Designing a minibinder for pyridoxamine 5'-phosphate oxidase

The target, pyridoxamine 5'-phosphate oxidase from a Terrabacteria group bacterium: MTAKPPQVRSLAQRRADVQQKLASEQDAWVASADASGAVHLVPLSFAWVGGRVVLATPGSSRTARNLRRTGWVRLALGPTRDVVIVEGTLHEQATNADPRLAEQHAAAVGFDAREEPGYVFFIVTPQRIQAWRTPAELPGRDVMRDGIWLEE

The starting binder, 93 residues long: MDVDEALDALLELGERREDPVDFYDRVLDDDEGLSDAARAVRDYFGAAAMQRFFVIARRYQREGENDPEKRRELRAHLEAMVEDEMARVEARR

Backbone model:
């Protein structure tokens, strides 16, 4: 007895699935690297706000130092059989600079970063997003390039 | 998992002064700093959820000192987070 092969999702469906996943999930693996190229990989909670990923972390952390230095981040969500990878540029922002953003982040992750000494936000603007569930989806895995959601 | 026992372990852990992101690299990965109850909570929920819980547990200790109403509020907040996460853990199992 063989399982039905999974249907290859259209680009529009994959984009919708990605946005649903970003809106509903709380945690992502966050990859960064120091000046020597040594990789640092930790889980962080995030919020999907206005088409951007909001990360909160102590400004003195290894992750914060790496991200500040490079201005780049790569994130991975979900299981390896339902892959979403987000790459993007970022900027650092004080947690109290935009009260609405801080409230939206708090609603998503369950704590208010403004109440945590030394925390900063990293606001990620996605540049590339890849999504696939099966090998058949690998050739069309890009759903965003150059900061623009792909259409077809 | 007994929610009240989990809450007590998390709130006790909140007395630690480590920054939450470094928590994974220093405290949760190094079992020497965890009670048996805290280890059980970490093993059940995983490191990411522990970090979120730890933030609230630290607030409980920091803001709840000499403020019984704040203590009750933050304990209820953490309880809700723990219960929500238990539902997610059980859905994955």
């Amino acid at each position: 007895m063989t399982a039905k092969p999974p249907q290859v999702r259209s680009l529009a469906q994959r984009r919708a699935d990605v946005q649903q996943k970003l809106a509903s999930e709380q945690d992502a693996w966050v990859a960064s690297a120091d000046a020597s190229g040594a990789v640092h990989l930790v889980p962080l909670s995030f919020a999907w706000v206005g088409g951007r990923v909001v990360l909160a972390t102590p400004g003195s952390s290894r992750t914060a130092r790496n991200l500040r230095r490079t201005g780049w981040v790569r994130l991975a969500l979900g299981p390896t059989r339902d892959v979403v990878i987000v790459e993007g540029t970022l900027h650092e922002q004080a947690t109290n600079a935009d009260p609405r953003l801080a409230e939206q982040h708090a609603a998503a992750v369950g704590f208010d970063a403004r109440e945590e000494p030394g925390y900063v936000f990293f606001i990620v603007t996605p540049q590339r997003i890849q999504a696939w569930r099966t090998p058949a989806e690998l050739p069309g895995r890009d759903v965003m390039r150059d900061g623009i959601w792909l259409e077809e | 998992m007994d929610v009240d026992e989990a809450l007590d372990a998390l709130l006790e852990l909140g007395e630690r002064r480590e920054d939450p992101v470094d928590f994974y690299d220093r405290v949760l990965d190094d079992d020497e700093g965890l009670s048996d109850a805290a280890r059980a909570v970490r093993d059940y929920f995983g490191a990411a959820a522990m970090q979120r819980f730890f933030v609230i547990a630290r607030r409980y200790q920091r803001e709840g000192e000499n403020d019984p109403e704040k203590r009750r509020e933050l304990r209820a907040h953490l309880e809700a987070m723990v219960e929500d996460e238990m539902a997610r853990v059980e859905a994955r199992r």

The target site centers on the strand from H40 to S45. Around it lie Q26 and D27, the stretch from T57 to T63, and a segment bearing G110, F111 and the acidic pair E115 and E116. The binder meets this surface mainly with helices 2, 4 and 5. Every structure and binding effect here comes from computation, not measurement. Each candidate mutates the running best, initially the starting binder, and is compared with it.

1. What does Y24Q do in binder helix 2? Prediction: It is expected to enhance affinity greatly. The tyrosine has no steady target contact, while the glutamine grazes target V42, P43 and L44. Such light contact hardly explains the gain, though a slimmer side chain may let the helix settle against the strand. Y24Q is carried forward.

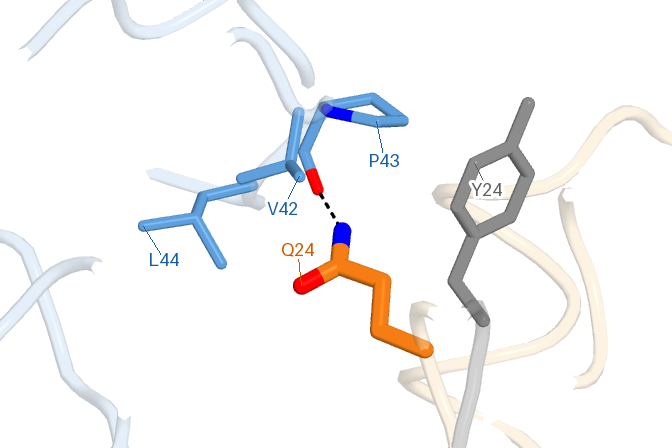
Binder Y24Q near target V42, P43 and L44, with the old side chain gray, the new one orange and target residues blue. These views use one predicted model apiece and draw its polar contacts as dashes; a bond that most other predictions lack is treated as absent in the text.

2. How do R59L and E63L in helix 4 fare together with E85D in helix 5? Prediction: The trio is expected to hurt badly, and no reliable complex emerges. Binder E63 and E85 sit near like charges, target E115 and D27, while binder R59 rests against target E115 and E116. Losing a positive charge beside that pair is a plausible cause, but no mutation is isolated.

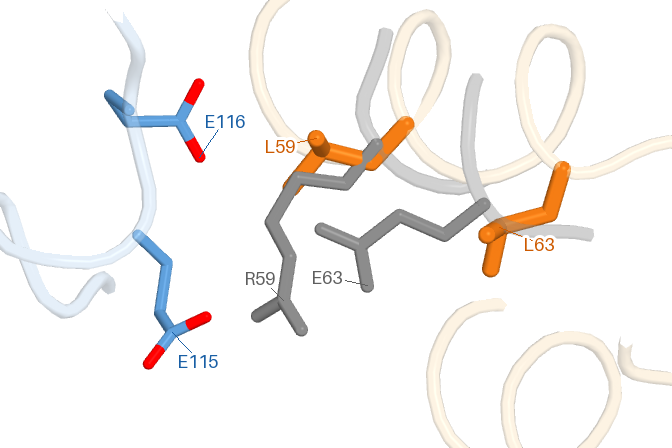
Binder R59L and E63L, overlaid on the earlier pose, with target E115 and E116.

3. Can methionine replace arginine in helix 4, as R52M? Prediction: A large reduction in affinity is expected, with no trustworthy pose. Binder R52 hydrogen bonds to target Q26 and S45, forms a salt bridge with D27 and leans on V109 and F111. Methionine offers a greasy chain but presumably cannot replace the polar links.

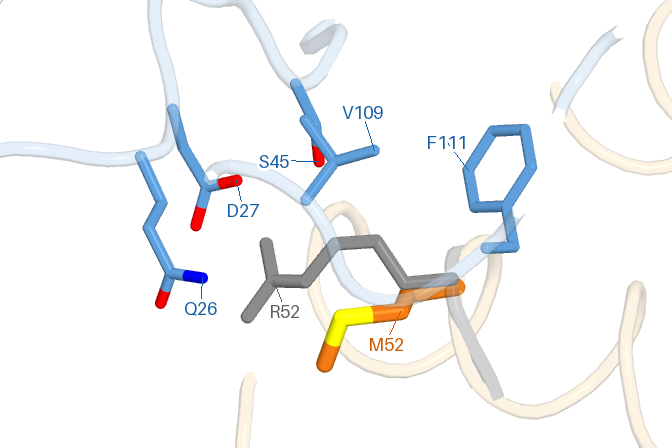
Binder R52M, overlaid on the earlier pose, with target Q26, D27, S45, V109 and F111.

4. What happens with A48K, also in helix 4? Prediction: It is expected to hurt severely, leaving the binder's placement uncertain. The alanine nestles against target D27 and P43. Lysine might seem a good partner for D27, but there is probably too little room.

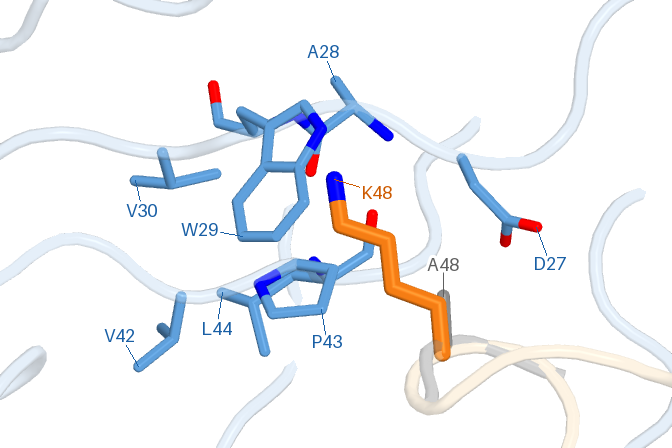
Binder A48K, overlaid on the earlier pose, with target D27, W29, P43 and L44.

5. How does R59Y fare? Prediction: Affinity is expected to fall sharply, and no dependable pose is found. Binder R59 lies along target E115 and E116, whose negative charges likely suit a flexible cation better than a neutral ring.

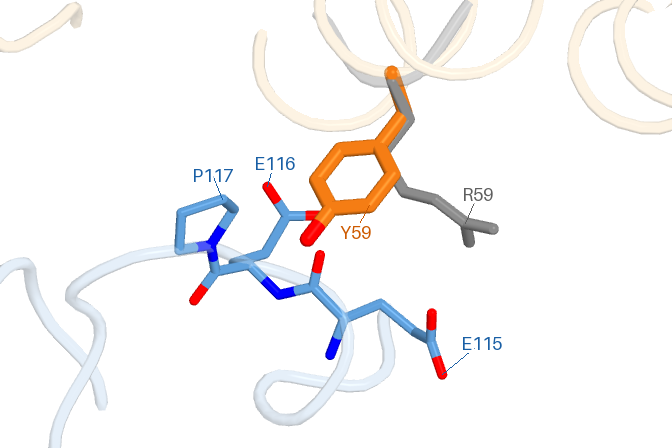
Binder R59Y, overlaid on the earlier pose, with target E115, E116 and P117.

6. What comes of trimming helix 2 with V21A? Prediction: It is expected to enhance affinity. Alanine keeps valine's contacts with target P58 and S61. Binder Q24 now packs against target L44 and hydrogen bonds to T57 and T63, although binder L28 leaves target V42 and P43. The smaller residue seems to let the helix reseat. V21A joins the running best.

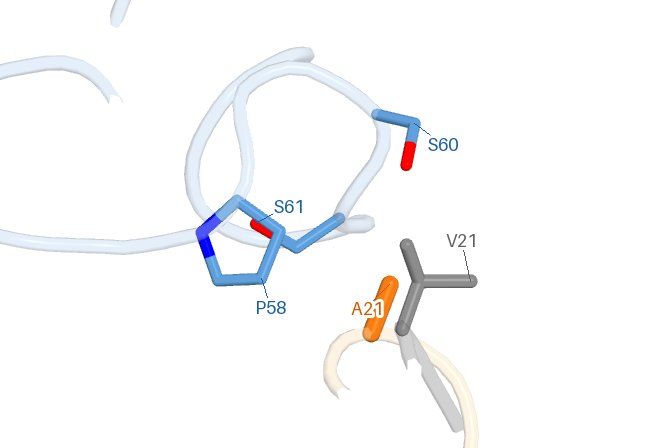
Binder V21A beside target P58, S60 and S61.

7. What does A48E do? Prediction: It is expected to reduce affinity greatly. Glutamate still touches target D27 and P43 and adds a hydrogen bond to W29, but binder P20, A21 and Q24 lose packing on target Y119, P58 and L44, respectively. With lysine also faring poorly, size is the likely problem, perhaps compounded here by repulsion from D27.

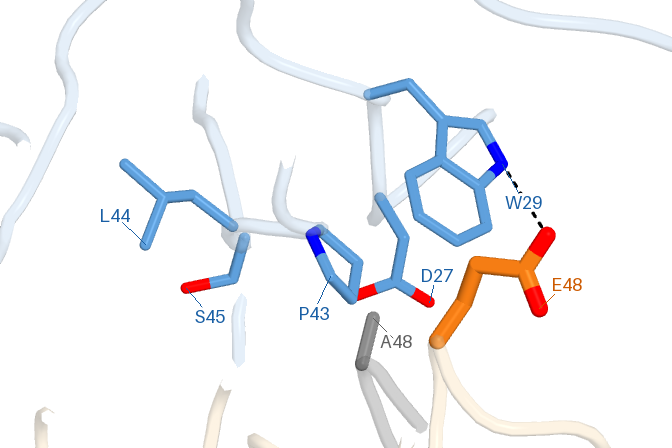
Binder A48E with target D27, W29, P43, L44 and S45.

8. Does D19N, in the loop before helix 2, matter? Prediction: Affinity is expected to stay about the same. Either residue only brushes target S60, so charge here appears unimportant. The running best keeps D19.

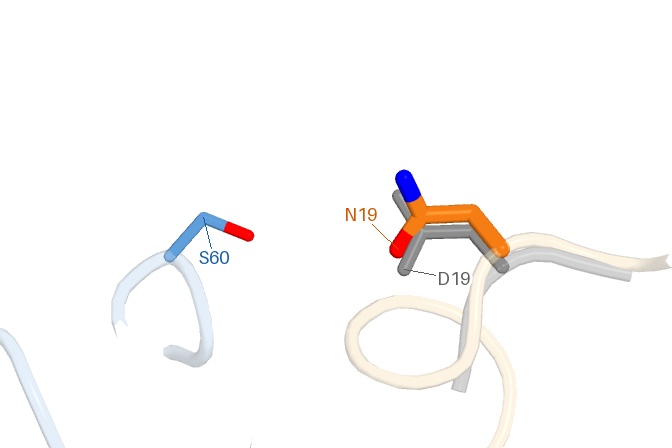
Binder D19N beside target S60.

9. How does R59Y fare now that the binder has A21? Prediction: Again it is expected to hurt badly, with no credible pose. In the running best, R59 forms salt bridges with target E115 and E116, which tyrosine cannot supply.

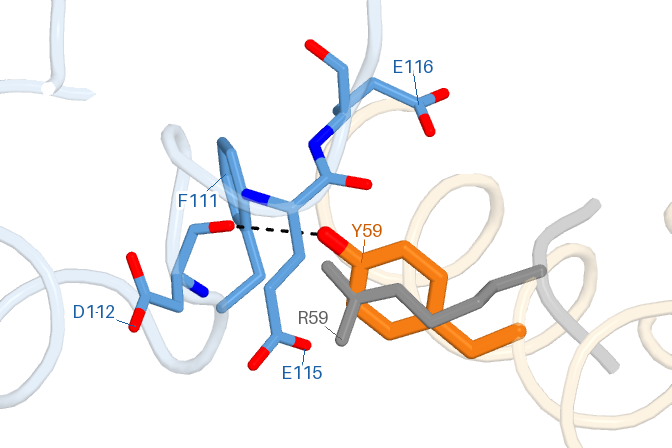
Binder R59Y with target F111, D112, E115 and E116.

10. What is the effect of A21R? Prediction: A steep drop in affinity is expected. Arginine meets target S60 instead of P58 and S61. Binder P20 loses target Y119, and the hydrogen bonds from binder Q24 and D25 to target T63 and H40 disappear. The long side chain probably displaces helix 2.

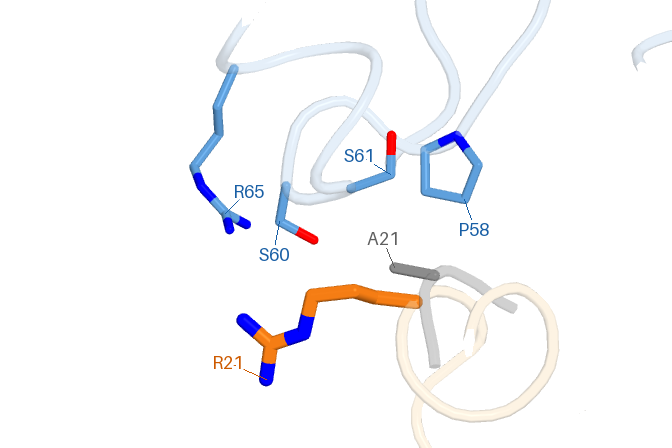
Binder A21R with target P58, S60, S61 and R65.

11. What do A47V, V55A and R59K do together in helix 4? Prediction: The combination is expected to hurt. Binder V47 makes fuller contact with target P43, and binder A55 still touches target F111 and E116. Lysine keeps the salt bridge to target E115 but not E116, which binder R58 picks up. Binder Q24 and D25 also lose hydrogen bonds. The blame cannot be assigned to one mutation.

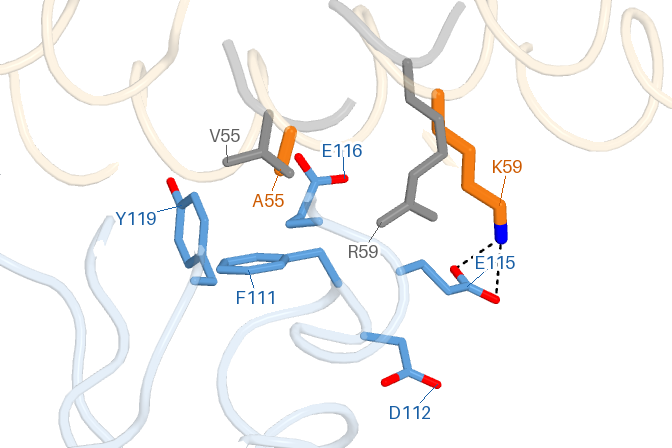
Binder R59K and V55A with target F111, E115, E116 and Y119.

12. What follows from D25G in helix 2? Prediction: It is expected to reduce affinity substantially. The aspartate hydrogen bonds to target H40, whereas glycine has no lasting contact. Binder P20 and Q24 lose contacts too, so glycine may both remove an anchor and loosen the helix.

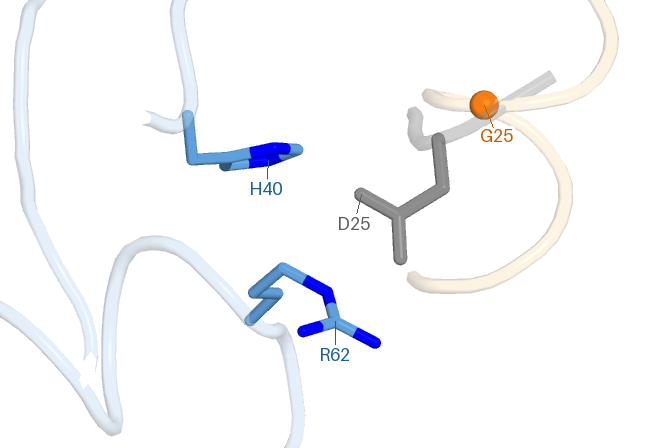
Binder D25G near target H40 and R62.

13. Can a large ring serve in helix 4, as R52W? Prediction: This is expected to hurt greatly, and no convincing complex forms. Tryptophan, like methionine, cannot make arginine's salt bridge to target D27 and is unlikely to reproduce its hydrogen bonds to Q26 and S45.

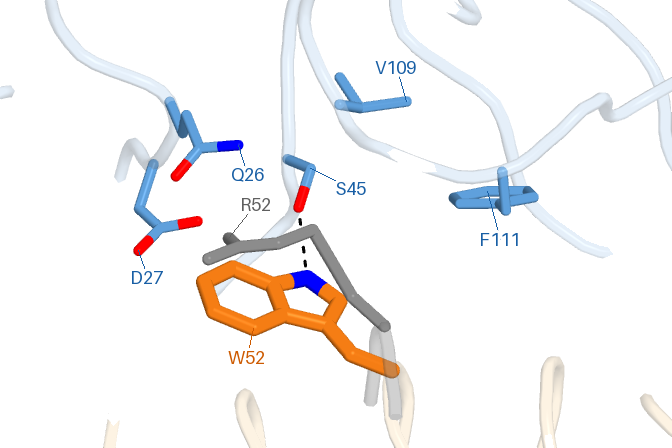
Binder R52W with target Q26, D27, S45, V109 and F111.

14. What about Q24D? Prediction: Affinity is expected to drop heavily, with the pose left unresolved. Glutamine lies against target V42 and L44 while hydrogen bonding to T57 and T63. Aspartate is likely too short for those bonds and would put a charge beside hydrophobic residues.

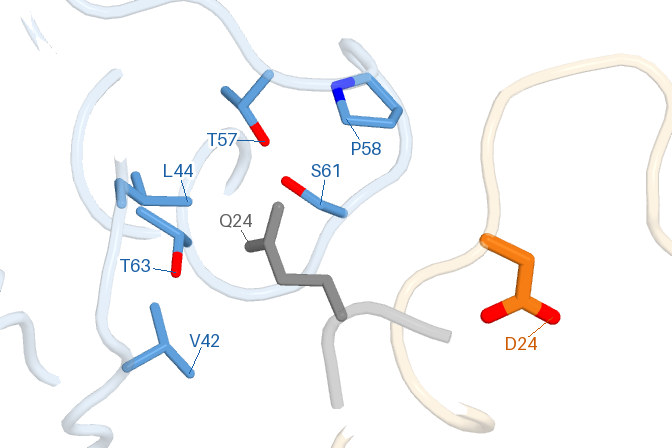
Binder Q24D, overlaid on the earlier pose, with target V42, L44, T57 and T63.

15. How do D2T and D4E, near the N terminus, fare with E85D? Prediction: Together they are expected to help. Binder positions 2 and 4 have no steady target contact before or after. The shorter D85 skims target Q26 and no longer sits close to D27, which may ease repulsion. Binder R88 gains a hydrogen bond to the target S24 backbone, while binder R62 loses one to the E115 backbone. No single mutation can be credited, and all three are carried forward.

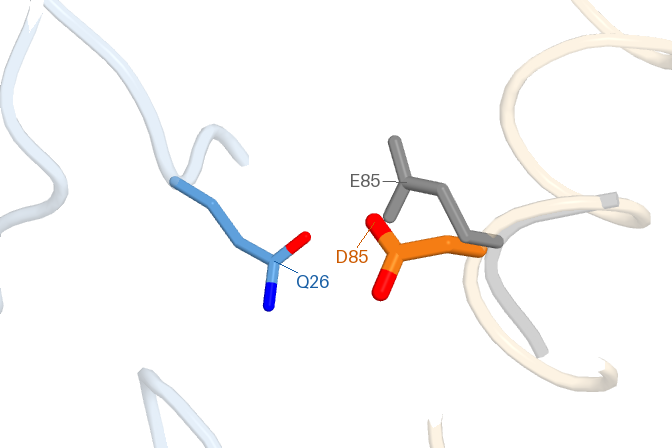
Binder E85D beside target Q26.

16. What does H77Q do in helix 5? Prediction: It is expected to reduce affinity. Both histidine and glutamine hydrogen bond to the backbone of target G110, so the contacts do not explain the loss.

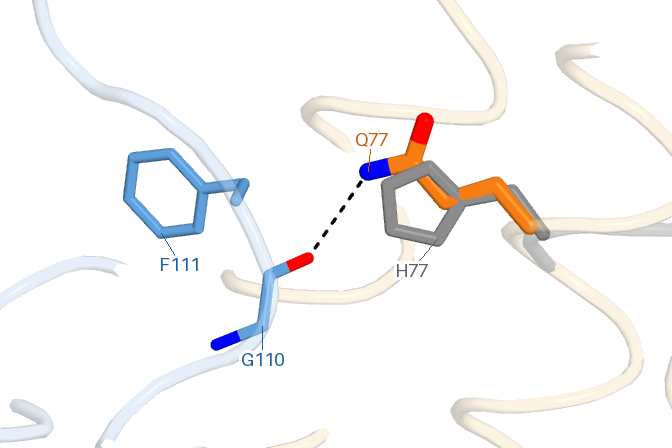
Binder H77Q with target G110 and F111.

17. How does A47P fare in helix 4? Prediction: Little change in affinity is expected. Proline packs against target P43, which alanine hardly reaches, and binder R62 regains its bond to the target E115 backbone. These additions bring no clear benefit, so A47 stays.

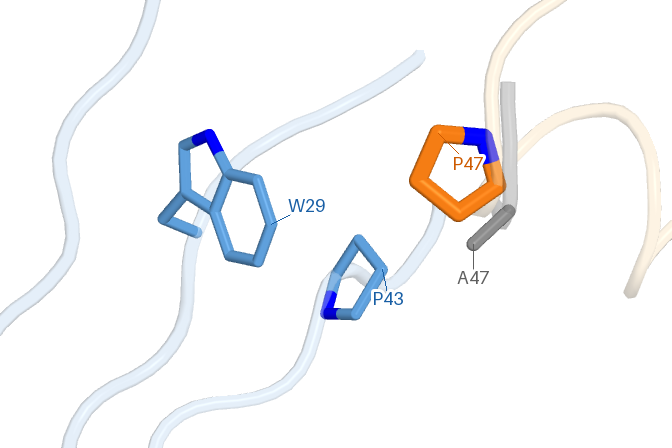
Binder A47P with target W29 and P43.

18. What if A47P and H77Q are combined with D84R in helix 5? Prediction: The set is expected to hurt. Binder R84 hydrogen bonds to the backbone of target A107 and A108, where aspartate has no steady contact, but binder R52 and R88 lose bonds to target Q26 and S24, respectively. H77Q may account for the decline, given its result alone, and the effect of D84R itself is unknown.

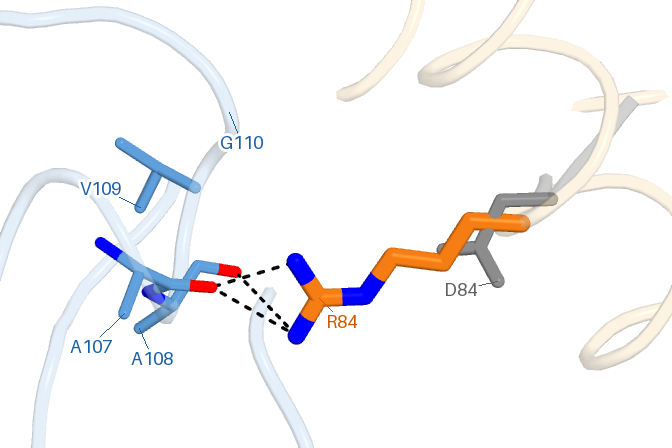
Binder D84R with target A107, A108, V109 and G110.

The best design overall is candidate 15, carrying D2T, D4E, V21A, Y24Q and E85D. Its interface is modelled with confidence, and it is predicted to bind far better than the starting binder.

Its sequence: MTVEEALDALLELGERREDPADFQDRVLDDDEGLSDAARAVRDYFGAAAMQRFFVIARRYQREGENDPEKRRELRAHLEAMVEDDMARVEARR

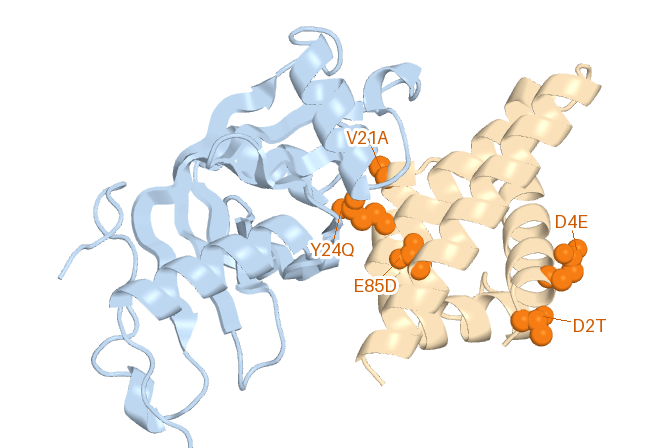
The final complex, with the target pale blue, the binder pale orange and side chains that differ from the start as orange spheres.

What does this target want from a binder? In helix 2, the predictions favor a small residue at 21 against target P58 and S61, glutamine at 24 reaching target T57 and T63, and aspartate at 25 for target H40. In helix 4, they favor alanine at 48 against target P43, arginine at 52 for target Q26, D27 and S45, and arginine at 59 for target E115 and E116. In helix 5, histidine is preferred over glutamine at 77, and aspartate at 85 has support only as part of a combination. Binder positions 19 and 47 tolerate the single changes tried.

The predictions disfavor long side chains at binder 21 and 48, tyrosine or aspartate at 24, glycine at 25, and neutral replacements for the arginines at 52 and 59. They also suggest that a new hydrogen bond is a poor trade when established contacts are lost elsewhere.